Redesigning a nanobody against the bacterial RQC P-site tRNA stabilizing factor

The surface that this nanobody came to cover on the bacterial RQC P-site tRNA stabilizing factor took in helices, strands and the loops joining them. It mixed charged side chains with aliphatic and aromatic ones.

Target sequence: MRLDKFLKVSRLLKRRSIASEACSLDRIKVNGLISKAGKQLKPGDIITLRYGEKDMSFKVLIIPEKDVNKEESGNLYEFVDTQS

Starting nanobody: QVQLVESGGGLVQAGGSLRLSCAASERTFSKYNMGWFRQAPGKEREFVAAILSIGDITDYADSVKGRFTISRDNNKNTISLQMNSLKPEDTAVYYCAAADYVVPWFRVEDFDHWGQGTQVTVSS

Predicted starting complex, target first:
């Protein structure tokens, strides 16, 4: 699944176009590397979103075949504490 | 449906402080990313501050960094905006907003629920 689609399906971001814009502004990394909206994701990948002056990291748990409902979307990833 | 009610606005002299509060009408408060926007007369509504539902992650517009602090009160289901070192340029109607996405982008269209606003006026 494309990075931009996963961000929308997981409800990490509201719209796919926002995910594409964030990628063009270098605000999204996959496994520590700045990534394009078309990056293909797999389970175990770490997505890092720049939010303000902080990064938030999420581990991909499930790549869904179709859109999921709001209650299930939180099951697709796991928040990773990037500061110990 | 989430209902948001702002309070704490008023008139203050430049260099002064105000504390705004926003109460959520339901226990959905902890599920939502919350933020403050403001709109001066004749201008577009602009982002001021946000606090995310996950962790204590906050963000601020550059124009208010170091002066404004957003905080959450789980006992009252409210967020607050502590505004220090106020300037005449901070004069606006301040709106509370909520989004049910994990990382709202800092634009008006990314927030789903809005309060009615509270006026803040900073006199020179």
């Amino acid at each position: 699944m494309r990075l931009d689609k996963f961000l929308k399906v997981s409800r990490l971001l509201k719209r796919r176009s926002i995910a594409s814009e964030a990628c063009s502004l270098d605000r999204i990394k996959v496994n520590g590397l700045i990534s394009k909206a078309g990056k293909q994701l797999k389970p175990g990948d770490i997505i890092t979103l720049r939010y303000g002056e902080k990064d938030m990291s999420f581990k991909v748990l499930i790549i869904p075949e179709k859109d999921v409902n709001k209650e299930e979307s939180g099951n697709l990833y796991e928040f990773v504490d990037t500061q110990s | 449906q989430v209902q948001l009610v702002e309070s704490g606005g008023g008139l203050v002299q430049a260099g002064g402080s105000l504390r705004l509060s926003c109460a959520a009408s339901e226990r959905t408060f902890s599920k939502y990313n919350m933020g403050w926007f403001r709109q001066a007369p004749g201008k577009e509504r602009e982002f001021v501050a946000a606090i995310l539902s996950i962790g204590d992650i906050t963000d601020y517009a550059d124009s208010v960094k170091g002066r404004f602090t957003i905080s959450r009160d789980n006992n009252k289901n409210t967020i607050s905006l502590q505004m220090n070192s106020l300037k005449p340029e901070d004069t606006a109607v301040y709106y509370c907003a909520a989004a049910d996405y994990v990382v709202p982008w800092f634009r008006v269209e990314d927030f789903d629920h809005w309060g009615q606003g509270t006026q803040v006026t900073v006199s020179s």

All structures and outcomes here were predicted by computer, and none was checked in the lab. Residues are numbered sequentially along each chain, without an antibody numbering scheme. Each design was made by mutating the best binder so far, called the reference, which at first was the starting nanobody.

The first design changed phenylalanine 106 to threonine in CDR3, the third binding loop. The starting nanobody could not be placed reliably on the target, so its contacts were unknown. Should the binder carry this mutation, its affinity was predicted to hold steady. Thr106 made no lasting contact with the target, and the reference stayed as it was.

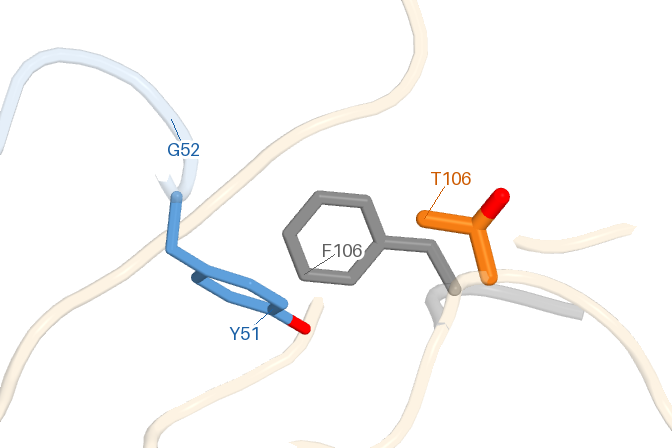
Phenylalanine 106 to threonine, with the old side chain in gray, the new one in orange, and target Tyr51 and Gly52 in blue. Only one of the repeated predictions is pictured each time, with dashes for its possible hydrogen bonds; the discussion ignores those that don't recur across predictions.

Next came isoleucine 54 to valine in CDR2, together with tyrosine 101 to glutamate in CDR3, neither with known contacts. With both mutations, predicted binding came out weaker than for the reference. This design had no dependable pose either. Trading an aromatic ring for a charge was the more drastic change, but the pair could not be separated here.

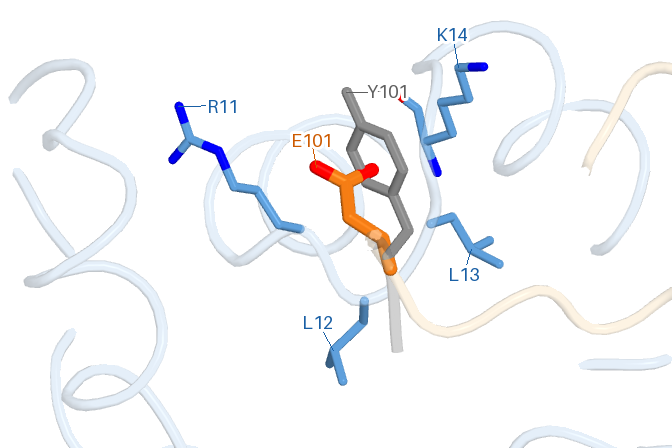
Tyrosine 101 to glutamate, beside target Arg11, Leu12, Leu13 and Lys14.

Another design changed glutamate 109 to glycine in CDR3, again without known partners. If this mutation was made, the binder was expected to bind equally well. Its placement remained uncertain, leaving no structural explanation for why the acid could be spared.

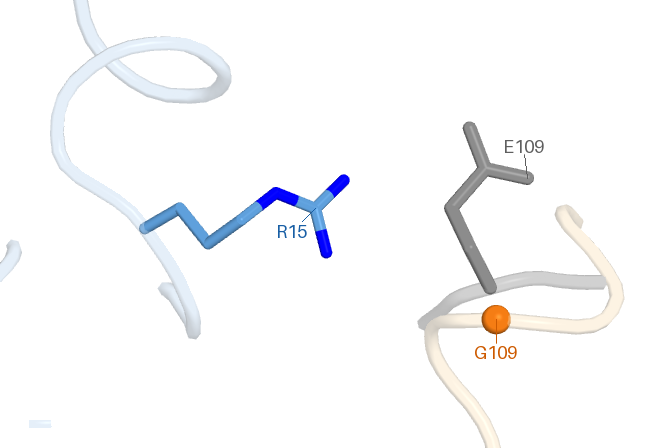
Glutamate 109 to glycine, near target Arg15.

Phenylalanine 106 to leucine replaced the still unplaced ring with an aliphatic group. Should the binder carry leucine here, its modelled affinity would stay about the same. No clear pose emerged, but as with threonine, the ring seemed dispensable at this stage.

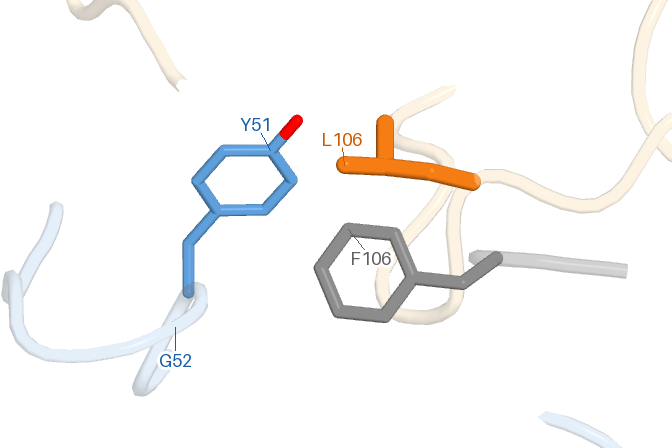
Phenylalanine 106 to leucine, beside target Tyr51 and Gly52.

Aspartate 110 to glycine removed another CDR3 acid whose partners were unknown. With glycine, computed binding came out about equal to the reference. The binder still had no settled position, and the starting sequence remained the reference.

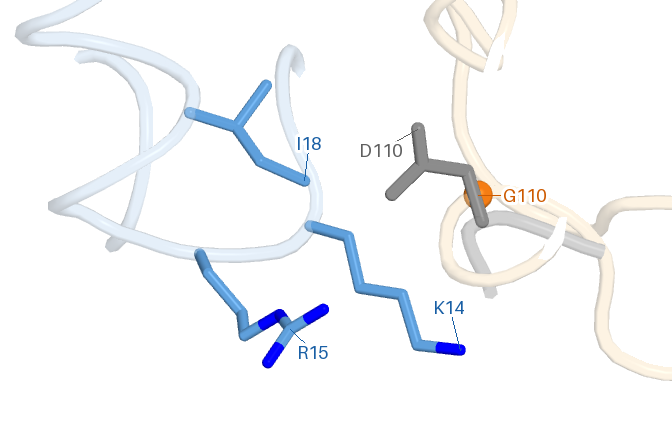
Aspartate 110 to glycine, with target Lys14, Arg15 and Ile18.

Alanine 99 to serine added a hydroxyl near the start of CDR3, where no contacts could yet be assigned. If this mutation was made, the binder was predicted to bind better, and the design became the reference. It could now be placed on the target, although Ser99 itself made no consistent contact. An effect on loop shape was plausible, but the contacts did not explain the gain.

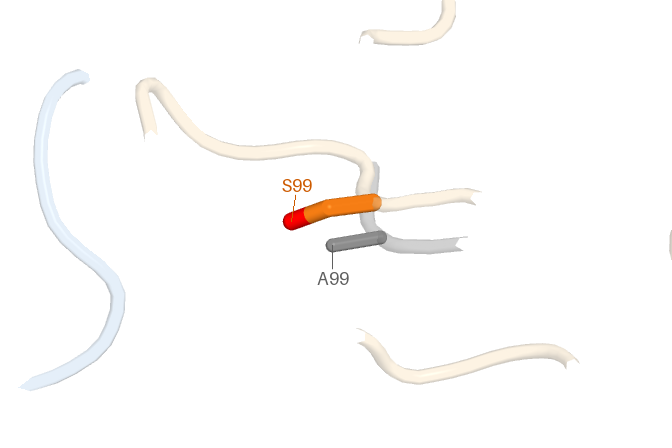
Alanine 99 to serine, with no target residue close enough to be drawn.

Tryptophan 105 to phenylalanine altered a CDR3 ring that lay against target Ile18, Glu21, Ala22 and Arg27. Should the binder carry phenylalanine, its affinity was predicted to rise, and the mutation was kept. Phe105 stayed on the target helix, touching Leu25 in place of Arg27. Binder Tyr101 gained contact with target Leu12 and binder Pro104 with target Leu49, while the binder's Val103 backbone hydrogen-bonded to target Tyr51. Binder Ile54 left target Phe58. The smaller ring may have let CDR3 settle more closely.

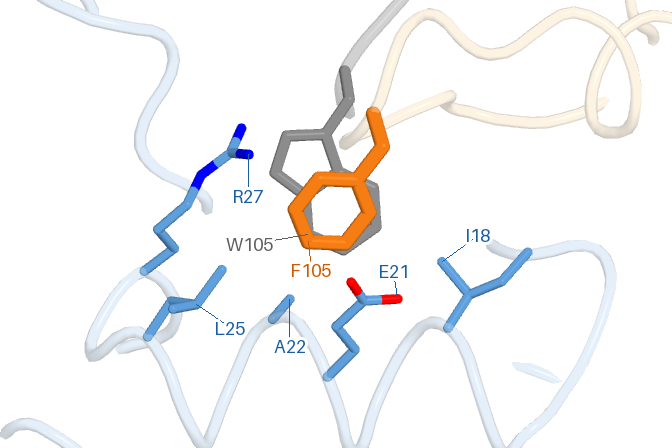
Tryptophan 105 to phenylalanine, among target Ile18, Glu21, Ala22, Leu25 and Arg27.

Isoleucine 54 to valine was then paired with aspartate 112 to glutamate in CDR3. Ile54 had rested on target Phe79, and Asp112 had formed a salt bridge with target Lys14. With the pair, modelled binding came out stronger, and both were carried forward. Each kept its partner, and Glu112 also packed against that lysine, perhaps thanks to its longer reach, though neither mutation could be credited alone. Binder Asp100 lost its salt bridge to target Lys70, and binder Val102 its contact with target Tyr51.

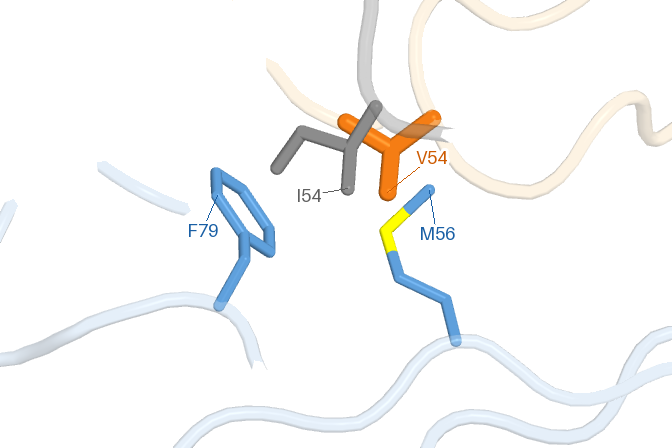
Isoleucine 54 to valine, beside target Met56 and Phe79.

Proline 104 to tyrosine changed a CDR3 residue that sat against target Leu13, Ile18 and Leu49, its backbone hydrogen-bonded to target Arg27. If this mutation was made, the binder was expected to bind worse. Tyr104 lay instead against target Ala22, Arg27, Arg50 and Tyr51, with a hydrogen bond to the Arg50 backbone. Binder Tyr101, Val102 and Glu112 lost packing on target Leu12, Leu13 and Lys14, respectively. The compact, rigid proline probably both fitted its hydrophobic patch and held the loop in shape.

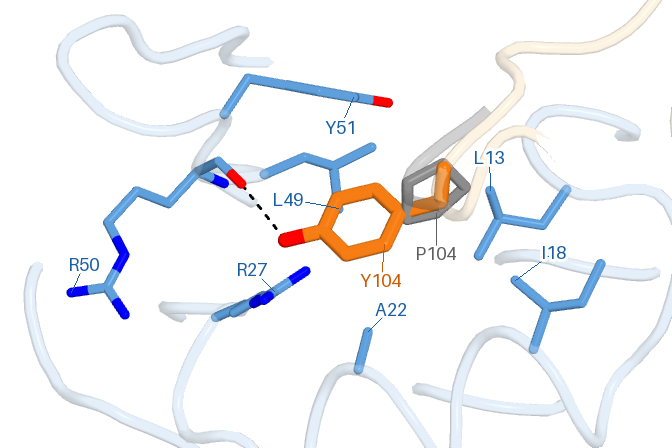
Proline 104 to tyrosine, among target Leu13, Ile18, Ala22, Arg27, Leu49, Arg50 and Tyr51.

In CDR2, leucine 52 to phenylalanine enlarged a side chain touching target Tyr51 and Met56. Should the binder carry this ring, its computed affinity would fall. Phe52 kept the same partners, but the backbone hydrogen bond to target Lys54 shifted from binder Asp56 to Thr58, and binder Ile57 left that lysine. Binder Val103 lost its bond to target Tyr51, while binder Phe105 reached target Arg27. The added bulk may have displaced its neighbours.

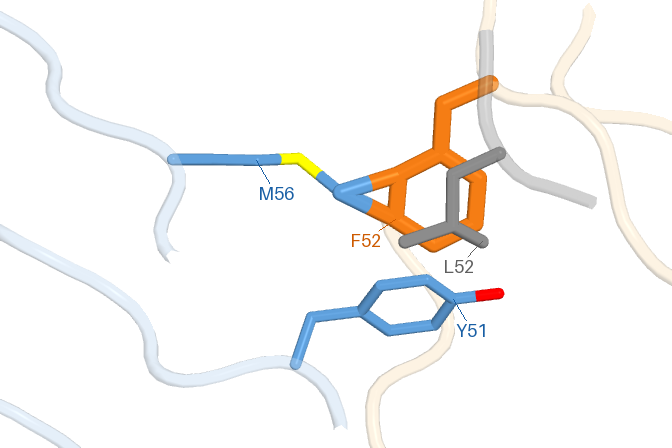
Leucine 52 to phenylalanine, beside target Tyr51 and Met56.

The next design combined isoleucine 57 to leucine in CDR2 with phenylalanine 105 to leucine. Ile57 had touched target Tyr51, Lys54 and Met56, and Phe105 had covered target Ile18, Glu21, Ala22 and Leu25. With both leucines, predicted binding came out far weaker than for the reference. The binder could no longer be placed reliably. Staying hydrophobic was apparently not enough, although either mutation could have been responsible.

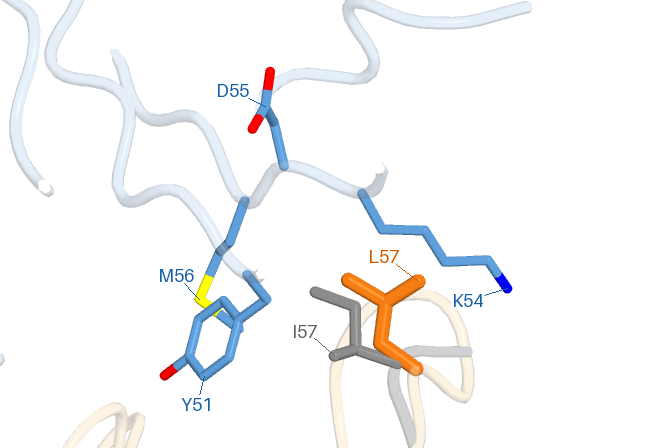
Isoleucine 57 to leucine, laid onto the earlier design's pose, with target Tyr51, Lys54, Asp55 and Met56.

Leucine 52 to threonine returned to the side chain facing target Tyr51 and Met56. If this mutation was made, the binder was predicted to bind better, and it became the reference. Thr52 kept both contacts. Binder Thr58 now hydrogen-bonded to target Lys54 through backbone and side chain, taking over from binder Asp56, and binder Asp59 met target Gly52. Binder Val102 lost packing on target Leu12, and binder Val103 its bond to target Tyr51. Taken with the phenylalanine result, this suggested that a smaller residue let CDR2 sit more comfortably.

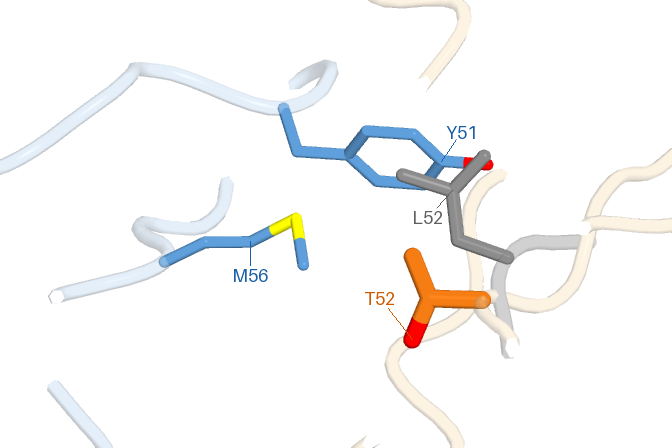
Leucine 52 to threonine, beside target Tyr51 and Met56.

Threonine 58 to glutamate replaced the CDR2 residue making those hydrogen bonds to target Lys54. Should the binder carry glutamate, its affinity was expected to fall sharply. Despite the nearby positive charge, Glu58 found no stable partner. Binder Ile57 left target Met56 and binder Asp59 left target Gly52, and new contacts from binder Val54, Val102 and Val103 did not compensate. The short hydroxyl side chain probably offered a geometry that the long acid could not match.

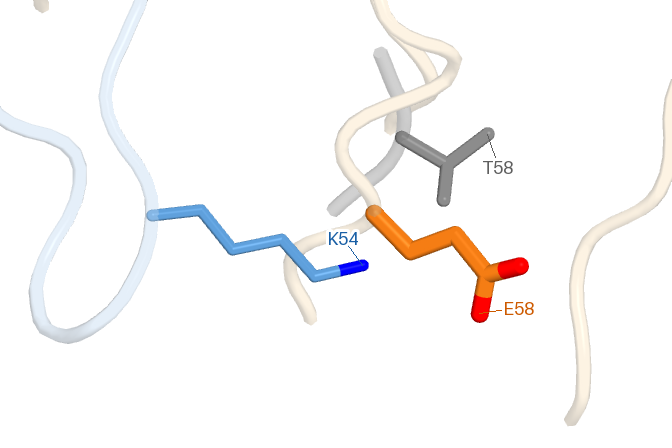
Threonine 58 to glutamate, near target Lys54.

Valine 103 to tryptophan came with phenylalanine 105 to leucine, both in CDR3. Val103 had only grazed target Tyr51, whereas Phe105 lay on target Ile18, Glu21, Ala22, Leu25 and Arg27. With these mutations, computed binding came out far weaker. Trp103 packed against target Leu13, Ala22, Arg27, Ile28 and Leu49 and made a backbone hydrogen bond with target Leu12, but Leu105 retained only target Ile18. Binder Thr58 also lost its side-chain bond to target Lys54. Crowding by tryptophan, poorer coverage of the helix, or both could have caused the drop.

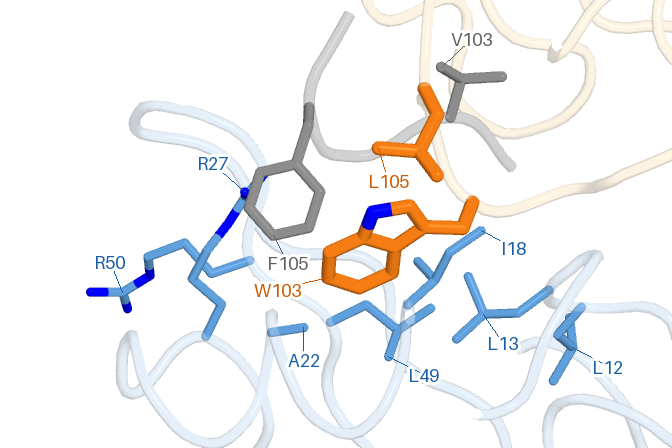
Valine 103 to tryptophan and phenylalanine 105 to leucine, among target Leu12, Leu13, Ile18, Ala22, Arg27, Leu49 and Arg50.

Tyrosine 101 to alanine shortened a CDR3 side chain that ran along target Arg11, Leu12, Leu13 and Lys14. If this mutation was made, the binder was predicted to bind far worse. No trustworthy pose remained. A broad ring can cover leucines and the aliphatic stems of basic residues as a methyl group cannot, so the tyrosine likely served as an anchor.

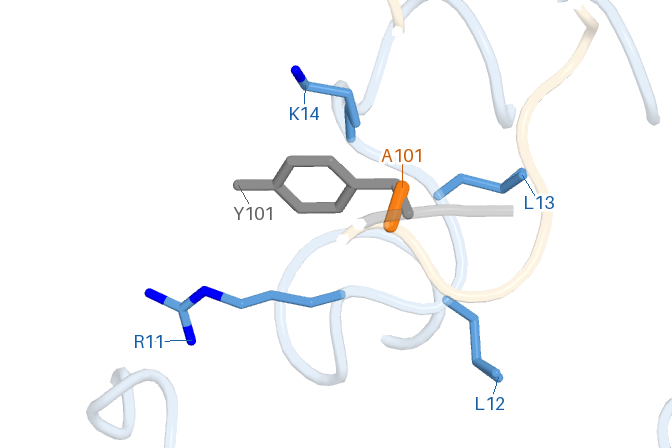
Tyrosine 101 to alanine, beside target Arg11, Leu12, Leu13 and Lys14.

Valine 54 to serine put a polar group where CDR2 touched target Phe79. Should the binder carry serine, its modelled affinity would drop steeply. Ser54 had no persistent contact, and binder Thr58 lost its hydrogen bonds to target Lys54. Isoleucine and valine had both reached the target ring, which suggested that a hydrophobic contact here steadied the rest of CDR2.

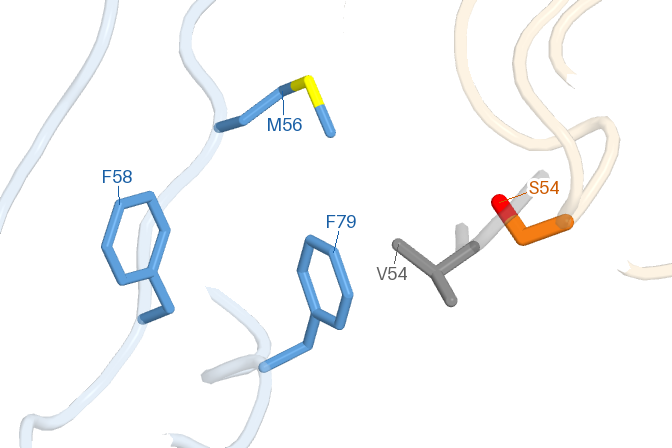
Valine 54 to serine, with target Met56, Phe58 and Phe79.

Aspartate 59 to glycine removed a CDR2 side chain that rested against target Gly52. With glycine, predicted binding came out stronger, and this design became the reference. Gly59 only brushed target Tyr51, and binder Thr58 lost its backbone bond to target Lys54, so the contacts did not account for the gain. Relief of crowding, or removal of an acid near target Glu53, might have helped.

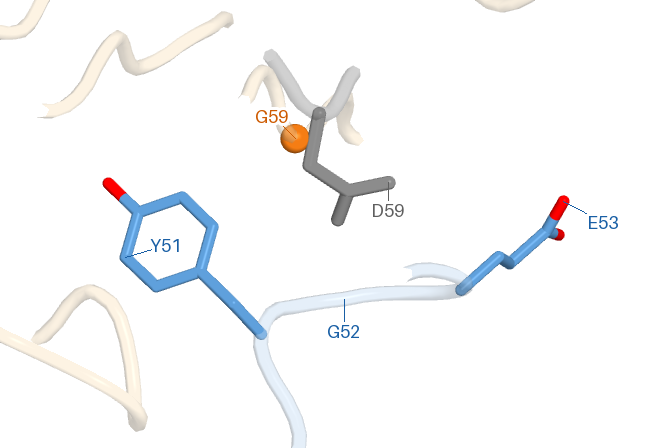
Aspartate 59 to glycine, beside target Tyr51, Gly52 and Glu53.

Glycine 59 to leucine then added a side chain at that glancing contact with target Tyr51. If this mutation was made, the binder was expected to bind far worse. Leu59 did pack against the tyrosine, but binder Ile57 lost target Met56, and binder Thr58 lost its hydrogen bond to target Lys54. Since glycine outdid both aspartate and leucine, the position seemed to have little room.

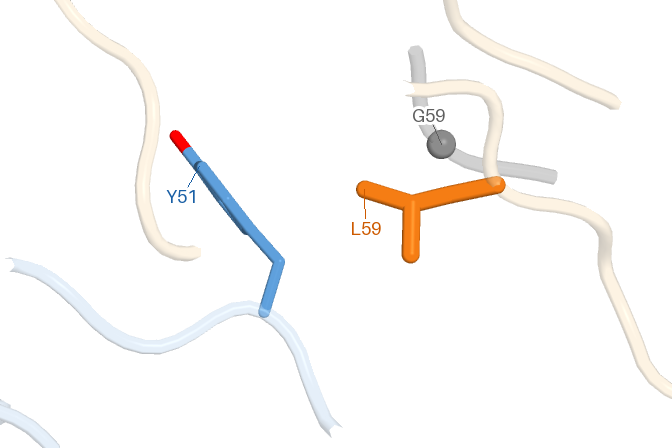
Glycine 59 to leucine, beside target Tyr51.

Aspartate 110 to phenylalanine replaced a CDR3 acid that by now formed a salt bridge with target Arg15. Should the binder carry this mutation, its affinity was predicted to fall a long way. The design had no reliable pose. Losing the salt bridge was a possible cause, but glycine had been tolerated here in the unplaced starting nanobody. Either the charge mattered only once the interface had formed, or the bulky ring itself did the harm.

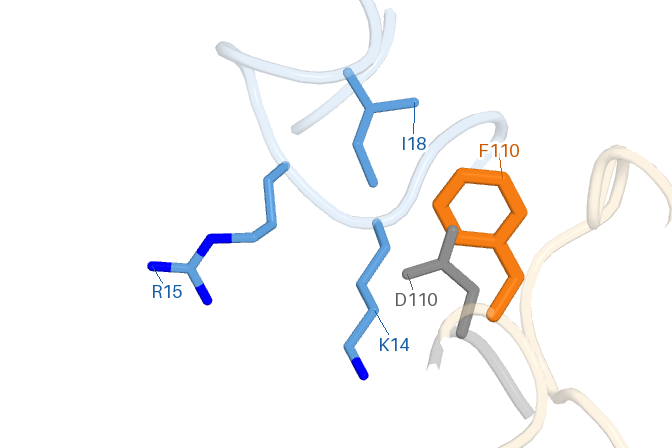
Aspartate 110 to phenylalanine, with target Lys14, Arg15 and Ile18.

The best design overall carried leucine 52 to threonine, isoleucine 54 to valine, aspartate 59 to glycine, alanine 99 to serine, tryptophan 105 to phenylalanine and aspartate 112 to glutamate. It was predicted to bind far better than the starting nanobody, with a confidently modelled interface.

Final sequence: QVQLVESGGGLVQAGGSLRLSCAASERTFSKYNMGWFRQAPGKEREFVAAITSVGDITGYADSVKGRFTISRDNNKNTISLQMNSLKPEDTAVYYCAASDYVVPFFRVEDFEHWGQGTQVTVSS

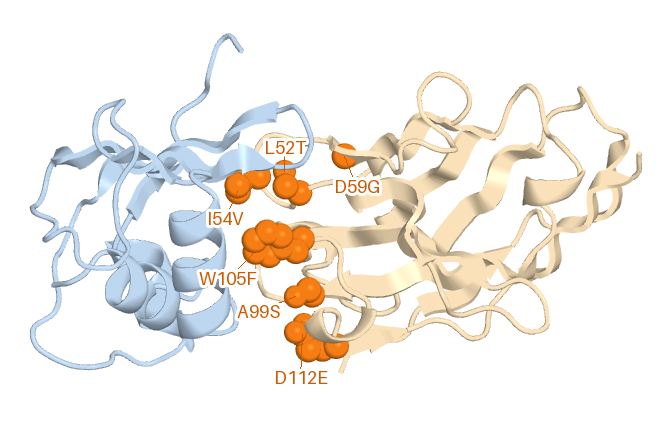
The whole final complex, with the target in pale blue, the binder in pale orange and the side chains that differ from the start as orange spheres.

For this target, the predictions favored a CDR3 with a closely fitted hydrophobic core: aromatic Tyr101 along the target loop from Arg11 to Lys14, compact Pro104 against target Leu13, Ile18 and Leu49, and phenylalanine over tryptophan at 105 on the helix. Binder Val102 added a backbone hydrogen bond with target Leu12, and Ser99 seemed to help indirectly. Around that core, binder Asp100, Arg107, Asp110 and Glu112 formed salt bridges with target Lys70, Glu21, Arg15 and Lys14, respectively, though their separate contributions were not established.

In CDR2, the predictions favored modest side chains facing the target's strands: threonine at 52 and isoleucine at 57 on target Tyr51 and Met56, a branched hydrophobic residue at 54 on target Phe79, threonine at 58 bonded to target Lys54, and glycine at 59. They disfavored extra bulk at binder positions 52, 59 and 104, serine at 54, glutamate at 58, phenylalanine at 110 and loss of the ring at 101, as well as both combinations containing Leu105. Larger side chains often found new contacts, but preserving the fit of the surrounding loop appeared to count for more.